Interviewer: The target is the viral A-type inclusion protein from Lewinellaceae: MKFLYLFSLMLLLTACGNAESDAADSAEERAVTAAQEAAYSSMMEGHDRVMDQMGQITQAQRTITEQLTTGGHGEDYRELLLAANEQLEDADDAMMAWMNGHRPLDELRANMKEEEIMNFIRERTRAIADVEADIKTSLANAEQILTNEDHEHMDGDDHNH

The starting minibinder is: QEEEIRRAERRFERLAEEAERHREDAEYYRKFLERAERYRRALRENPDMNDEERYRLLVERVRESKELYLEHLERRMREGRR

Modelled complex:
Amino acid sequence: MKFLYLFSLMLLLTACGNAESDAADSAEERAVTAAQEAAYSSMMEGHDRVMDQMGQITQAQRTITEQLTTGGHGEDYRELLLAANEQLEDADDAMMAWMNGHRPLDELRANMKEEEIMNFIRERTRAIADVEADIKTSLANAEQILTNEDHEHMDGDDHNH
Amino acid sequence: QEEEIRRAERRFERLAEEAERHREDAEYYRKFLERAERYRRALRENPDMNDEERYRLLVERVRESKELYLEHLERRMREGRR
């Protein structure tokens, strides 16, 4: 009886050691997977936030185009409108370039090591934040210039009396 | 005026090159070709358009082509989220 207990106890200890090592390896793999998915999801939240602003770029460009094609502006104001439209266009192009460089997480996992995946996602996250900043700056500049249009009317000041 | 038209034409050309690179997306490519043909037809039917009318028409074509390109990119990203 005592010998059988000792033998059974040794088998239990061996089995526990193997199970704990396997469980720890599985928990570590799940943690890595969850970290990648969280980082990727955060990057995509940045994408979605920028996409929500793209309609504003379109509307600002449409308004600028109307001003450029209806005429009645001096050359200096017209140059400001052209520069504002170019800045909006560049911000829009930056967003399309960011989207064109997209790689799905399954592709990253198939082609990269863990650290390379996280570095890629981190760089993409910084890049989409830069795109958002470019969009906000271009929209603010366009709004400022378009507000000044009320003071650049060919015949607006004469009628405002 | 001529400068603005040339700039918009270059933007359209870049979008056309993008559509050619993605001919395998048959829906995107077909929609792009349909819109490009609509623009060419408008030019043929209105040969006396002034520069402002041409600029407005061209800017609209560029905008439509960008919308198609964004839809194409969104589909690629949606498929890749799996």

All structures and outcomes here are a model's predictions, and real binding may differ.

What happens in the first trial, binder arginine 14 to histidine?

Designer: The design is about as likely to bind, by the model. Neither side chain at this spot on the binder's first helix keeps a steady hold on the target. The starting design remains the incumbent, the best so far.

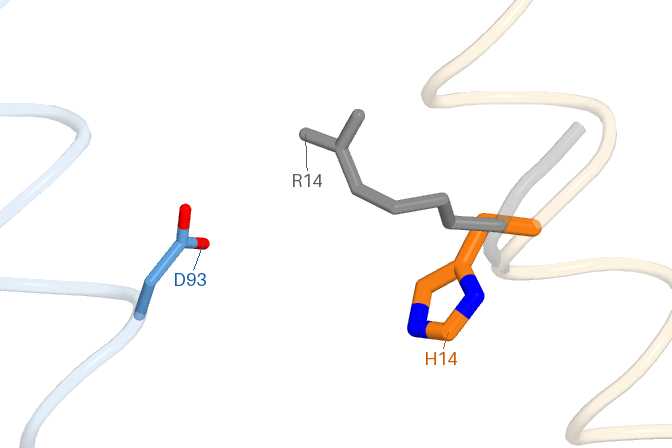
Arginine 14 to histidine is shown with target Asp93, the old side chain in gray, the new in orange and the target in blue. Each close-up shows one of several predicted models, with close polar atoms joined by dashes; a bond that most other predictions lack is treated as absent in the text.

Interviewer: What about arginine 11 to glutamine, histidine 22 to tyrosine, leucine 70 to tyrosine and glutamate 74 to lysine?

Designer: The model makes binding less likely. Binder Gln11 loses a salt bridge to target Glu89, Lys74 loses a hydrogen bond to target His47, and Tyr22 makes no lasting contact. Binder Tyr70 reaches more of the target's methionines and hydrogen-bonds to its Asp92. The losses may outweigh that gain, but no substitution can be singled out.

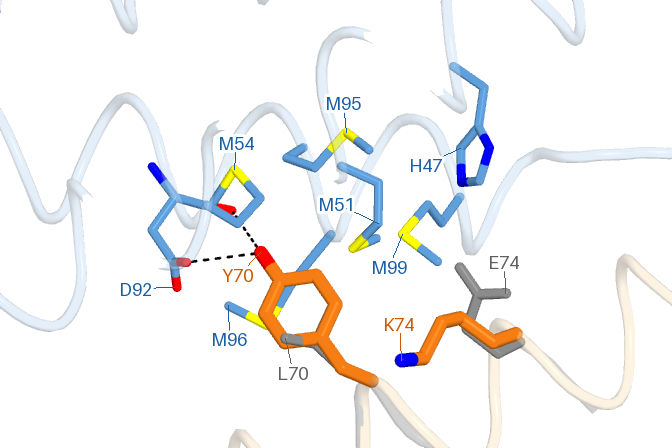
Leucine 70 to tyrosine and glutamate 74 to lysine appear with target His47, Met51, Asp92, Met96 and Met99.

Interviewer: And glutamate 74 to arginine?

Designer: Predicted binding is essentially unchanged. On the binder's third helix, Arg74 still rests against target Met51 but gives up target Met99 and the hydrogen bond to His47. That bond therefore seems dispensable.

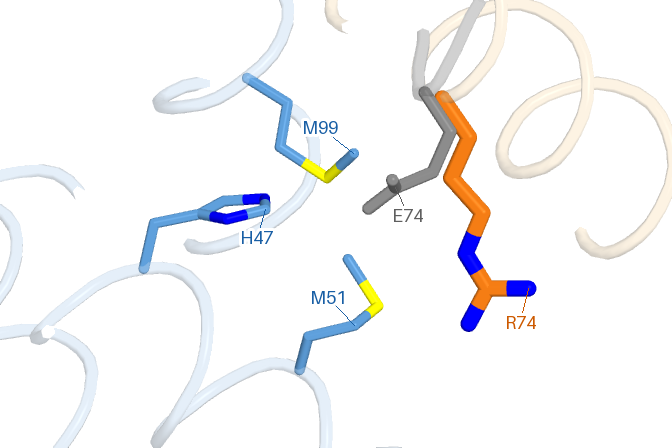
Glutamate 74 to arginine is drawn with target His47, Met51 and Met99.

Interviewer: How does glutamine 1 to methionine fare?

Designer: It is far more likely to bind, by the model, and becomes the incumbent. At the binder's tip, Gln1 only grazes target Arg78, while Met1 also brushes target Leu68 and Thr69. A nonpolar side chain could suit that spot, but such faint contacts don't explain so large a gain.

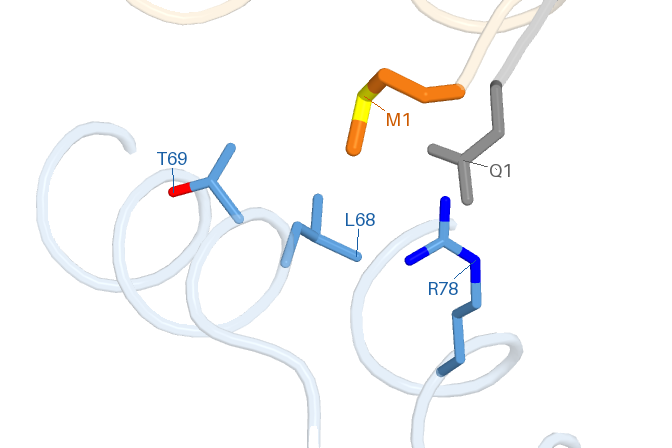
Glutamine 1 to methionine is shown with target Leu68, Thr69 and Arg78.

Interviewer: What comes of glutamate 24 to glycine, arginine 61 to threonine, arginine 63 to leucine and glutamate 74 to arginine?

Designer: Binding becomes more likely in the model, and all four join Met1 in the incumbent. Binder Arg63 sits near target Arg62, positive beside positive. Leucine removes that repulsion and lies against target Thr58, Gln61 and Arg62, while binder Lys66 and Glu67 gain hydrogen bonds to Thr58. That is a plausible cause, though not an isolated one. Binder positions 24 and 61 make no steady contact, and Arg74 alone is neutral.

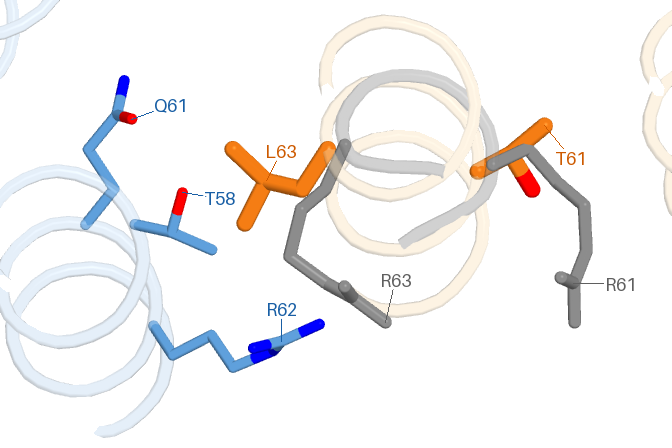
Arginine 63 to leucine and arginine 61 to threonine appear with target Thr58, Gln61 and Arg62.

Interviewer: What does arginine 56 to glutamate do?

Designer: By the model, the chance of binding holds level. Binder Arg56 hydrogen-bonds to target Thr69, whereas glutamate only skims it and target Thr65, so the bond appears to contribute little.

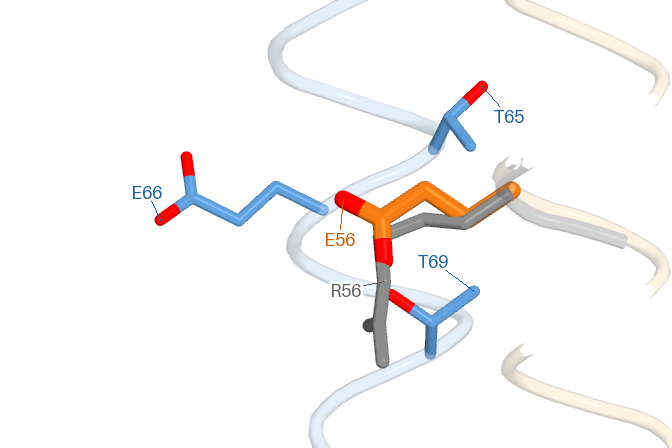
Arginine 56 to glutamate is drawn with target Thr65, Glu66 and Thr69.

Interviewer: And arginine 81 to tyrosine?

Designer: It is no more or less likely to bind, by the model. Near the binder's end, glancing contacts with target Tyr40, Met44 and Asp48 give way to an equally light one with target Pro104.

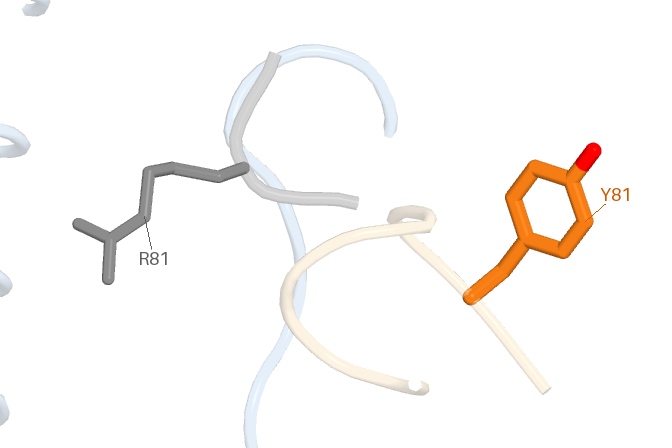
Arginine 81 to tyrosine is shown with the old binder laid onto the new pose and no target residue near enough to draw.

Interviewer: How about glycine 80 to glutamate?

Designer: The predicted likelihood of binding hardly moves. The added side chain settles against target Pro104, which glycine only grazes, and binder Tyr69 gains a hydrogen bond to target Asn100. Extra contact at this edge seems to add little.

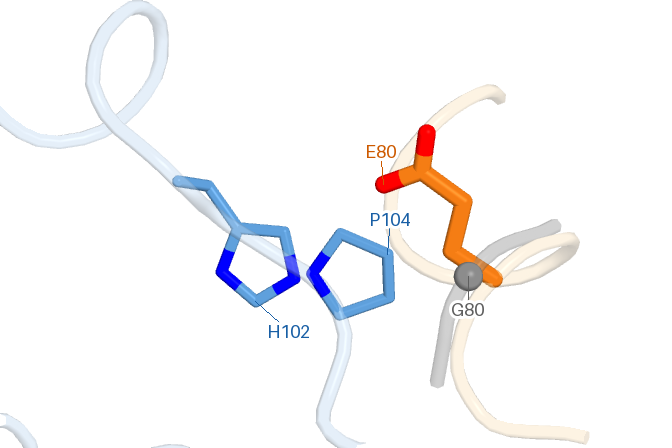
Glycine 80 to glutamate appears with target His102 and Pro104.

Interviewer: What follows from arginine 11 to glutamine, leucine 63 to glutamate, lysine 66 to arginine and tyrosine 69 to arginine?

Designer: The model finds it about as likely to bind as the incumbent. Binder Gln11 drops the salt bridges to target Asp92 and Asp93, but binder Arg66 and Arg69 each pair with both, perhaps compensating. Binder Glu63 pairs with target Arg62, which fits the idea that position 63 mainly needs to avoid positive charge.

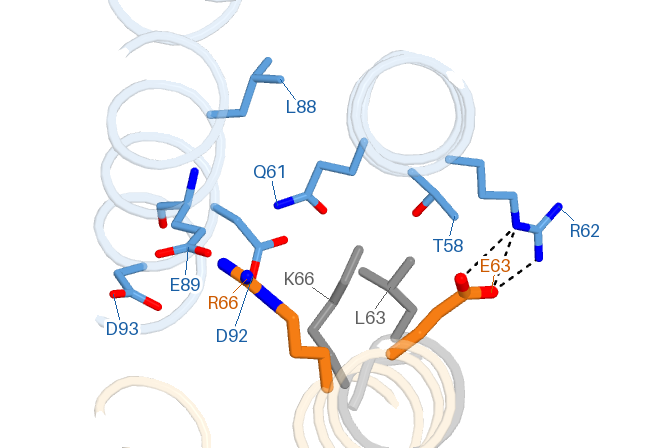
Lysine 66 to arginine and leucine 63 to glutamate are shown with target Thr58, Arg62, Glu89, Asp92 and Asp93.

Interviewer: And glutamate 52 to tyrosine?

Designer: Binding is similarly likely, by the model. Either side chain leans on target Thr69, and binder Arg56 no longer lies snugly against that residue. The ring finds no new partner.

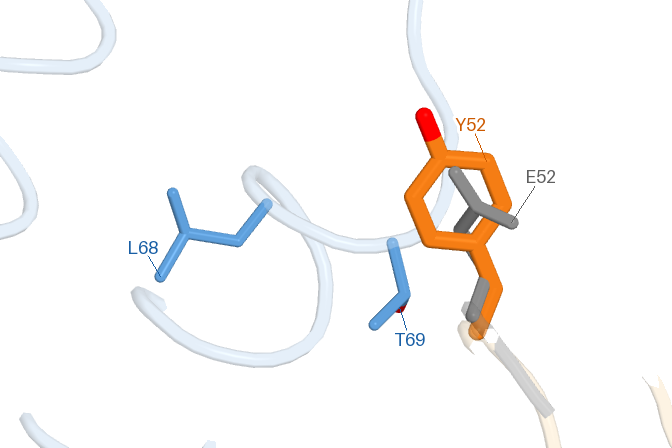
Glutamate 52 to tyrosine is drawn with target Leu68 and Thr69.

Interviewer: What about glutamate 34 to arginine, glutamate 37 to arginine, asparagine 50 to serine and glycine 80 to glutamine?

Designer: These leave the modelled chance of binding where it is. The first three have no stable contact with the target before or after. Binder Gln80 meets target Pro104, as glutamate does, while binder Met77 slips off target Trp98.

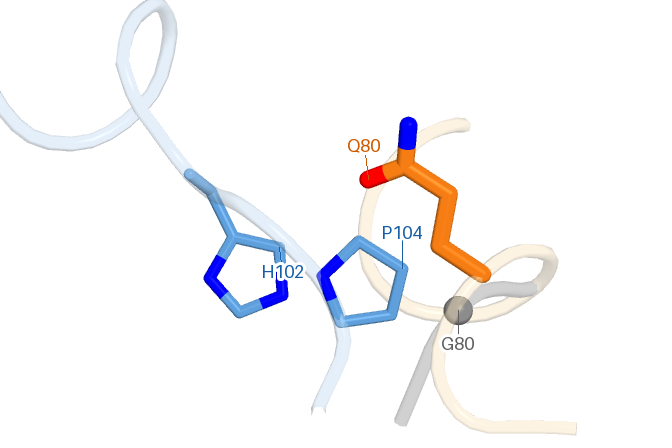
Glycine 80 to glutamine appears with target His102 and Pro104.

Interviewer: How do arginine 7 to aspartate, arginine 11 to histidine, valine 59 to tyrosine and methionine 77 to leucine fare?

Designer: That design is less likely to bind, by the model. The binder's first helix loses its salt bridges to target Glu86, Glu89, Asp92 and Asp93, and brings a negative charge toward that acidic stretch. Binder Leu77 also misses target Met44 and Trp98, which methionine reaches. Either loss could matter, despite new hydrogen bonds from binder Tyr59 to target Gln61 and Asn85.

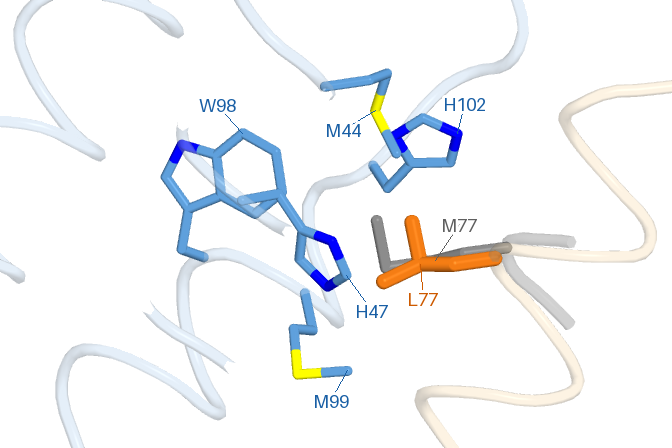
Methionine 77 to leucine is shown with target Met44, His47, Trp98, Met99 and His102.

Interviewer: And methionine 1 to tyrosine, glutamate 4 to phenylalanine, leucine 70 to phenylalanine and methionine 77 to arginine?

Designer: The model makes binding far less likely, and the binder shifts on the target. Binder Arg77 pairs with target Asp48 and keeps Met44, but leaves His47, Trp98, Met99 and His102, a largely nonpolar and aromatic pocket that probably suits a charge poorly. Binder Phe4 loses the salt bridge to target Arg78, which Tyr1 only brushes, and binder Phe70 trades target Met96 for Met95. This trial can't apportion the blame.

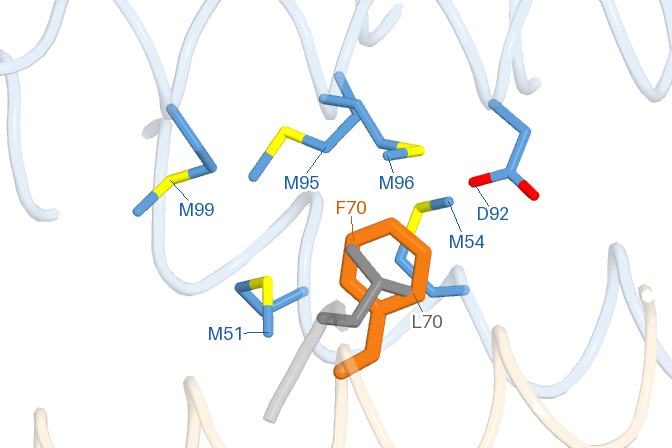
Leucine 70 to phenylalanine is drawn with target Met51, Met54, Asp92, Met95, Met96 and Met99.

Interviewer: What does leucine 70 to phenylalanine do alone?

Designer: It is as likely to bind as the incumbent, by the model. The ring keeps leucine's contacts with target Met51, Met54 and Met96 and adds Met95 and Met99. These flexible methionines seem to accommodate the bulk, so the previous drop probably involves the other substitutions or their combination with this one.

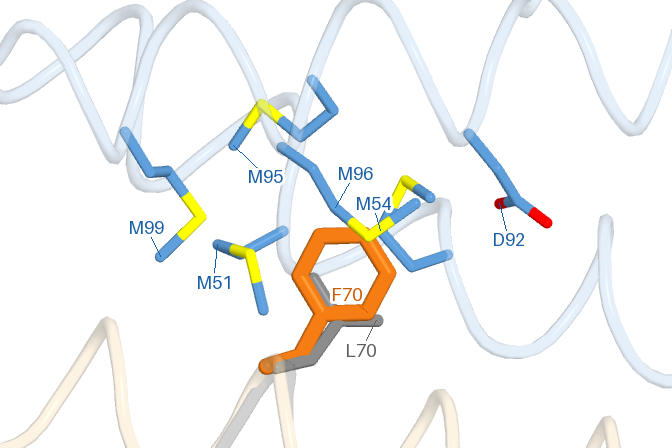
Leucine 70 to phenylalanine appears with target Met51, Met54, Asp92, Met95, Met96 and Met99.

Interviewer: What about glutamate 37 to arginine, serine 65 to alanine, arginine 74 to glutamate and glycine 80 to arginine?

Designer: The model sees no real change in the chance of binding. Binder Arg80 rests on target Pro104 and pairs with its Glu107, while binder Glu74 only skims target Met51 and Met99. Binder positions 37 and 65 form no lasting contacts. Position 74 seems to accept either charge.

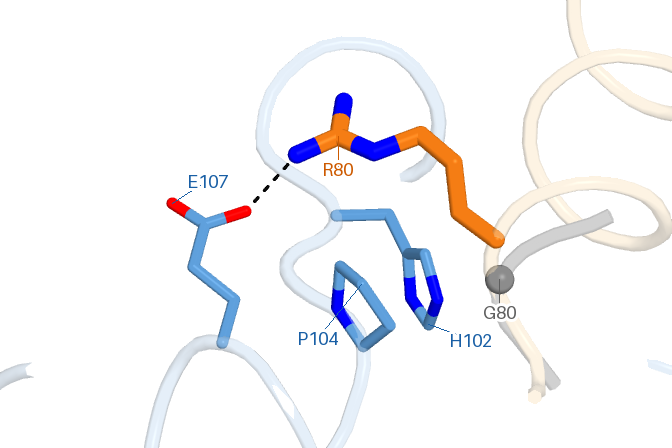
Glycine 80 to arginine is shown with target His102, Pro104 and Glu107.

Interviewer: And arginine 7 to leucine, lysine 66 to arginine, leucine 73 to phenylalanine and methionine 77 to phenylalanine?

Designer: Binding stays about equally likely, by the model. Binder Phe77 keeps all of methionine's pocket contacts, suggesting that a large nonpolar side chain is what fits there, and Phe73 adds target Asn100 to Met99. Binder Leu7 loses the salt bridges to target Glu86 and Glu89, but binder Arg66 picks up Glu89.

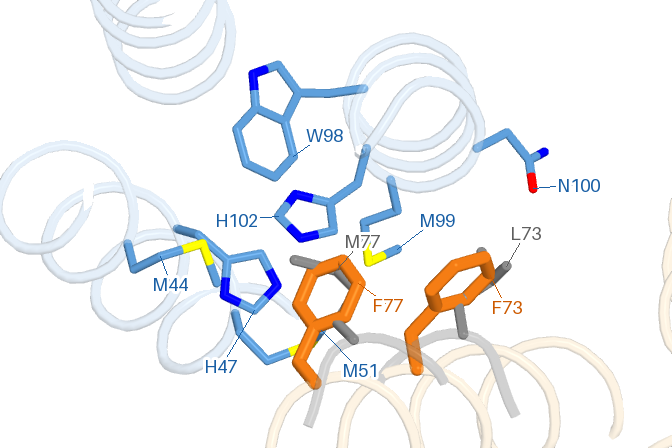
Methionine 77 to phenylalanine and leucine 73 to phenylalanine appear with target Met44, His47, Trp98, Met99, Asn100 and His102.

Interviewer: How about methionine 1 to aspartate, arginine 14 to lysine, valine 59 to glutamine and arginine 81 to lysine?

Designer: Predicted binding is neither more nor less likely. Binder Gln59 lies against target Thr65 as valine does, and the two lysines make faint contact at most. Binder Asp1 only grazes target Arg78 and no longer reaches Leu68 or Thr69, so Met1's earlier gain is hard to attribute to nonpolar contact.

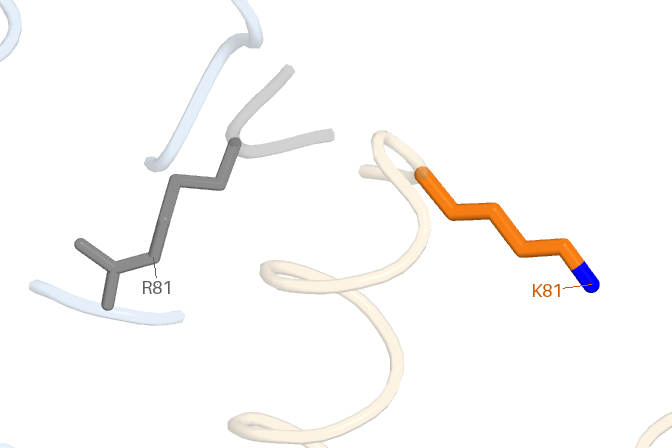
Arginine 81 to lysine is shown with the old binder overlaid on the new pose and no target residue close enough to draw.

Interviewer: What comes of arginine 11 to histidine, tyrosine 55 to tryptophan, valine 59 to leucine and leucine 70 to valine?

Designer: This design is far less likely to bind, by the model. The shorter binder Val70 keeps target Met51 but loses Met54 and Met96, and binder His11 forfeits the salt bridges to target Asp92 and Asp93. Binder Trp55 swaps target Thr69 for Leu68, while Leu59 stays on target Thr65. An underfilled methionine patch and lost charge pairing are plausible causes, though neither is isolated.

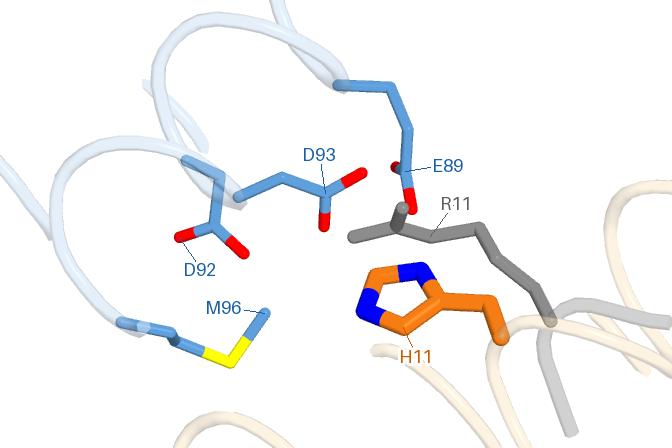
Arginine 11 to histidine is drawn with target Glu89, Asp92, Asp93 and Met96.

Interviewer: Which design is best overall?

Designer: The incumbent from the fifth trial, which is far more likely to bind than the start, by the model. It carries glutamine 1 to methionine, glutamate 24 to glycine, arginine 61 to threonine, arginine 63 to leucine and glutamate 74 to arginine.

Its interface is confidently predicted, and its sequence is: MEEEIRRAERRFERLAEEAERHRGDAEYYRKFLERAERYRRALRENPDMNDEERYRLLVETVLESKELYLEHLRRRMREGRR

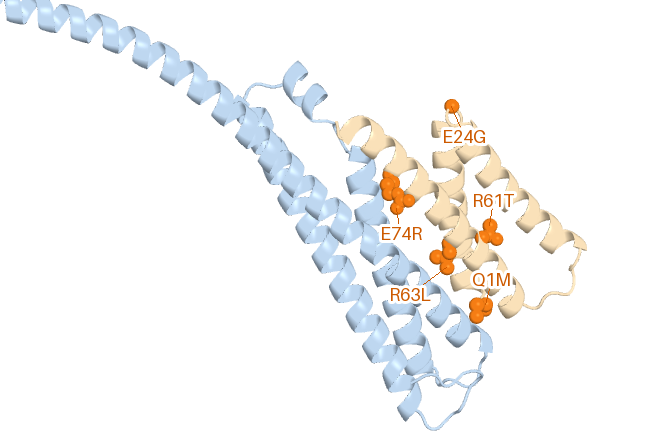
The final complex shows the target in pale blue, the binder in pale orange and the side chains that differ from the start as orange spheres.

Interviewer: What does this target want from a binder?

Designer: The predictions favor a third helix that lays nonpolar side chains across the target's methionines. That means leucine or phenylalanine at binder position 70, methionine or phenylalanine at 77 for the pocket around target Trp98, and binder Tyr69 and Leu73 over target Met96 and Met99. Further along, binder Tyr55 and Val59 cover target Thr65.

Around that core they favor complementary charge. Binder Arg7, Arg11 and Lys66 face the target's acidic stretch from Glu86 to Asp93, binder Glu4 pairs with target Arg78, and leucine or glutamate at binder position 63 suits target Arg62. Methionine is favored over glutamine at position 1, for unclear reasons, while positions 52, 56, 74, 80 and 81 tolerate change.

They argue against positive charge at binder position 63, valine at 70, arginine or leucine at 77, and removing positive charges from the acidic stretch without replacing them, although each of those warnings rests on substitutions made in groups.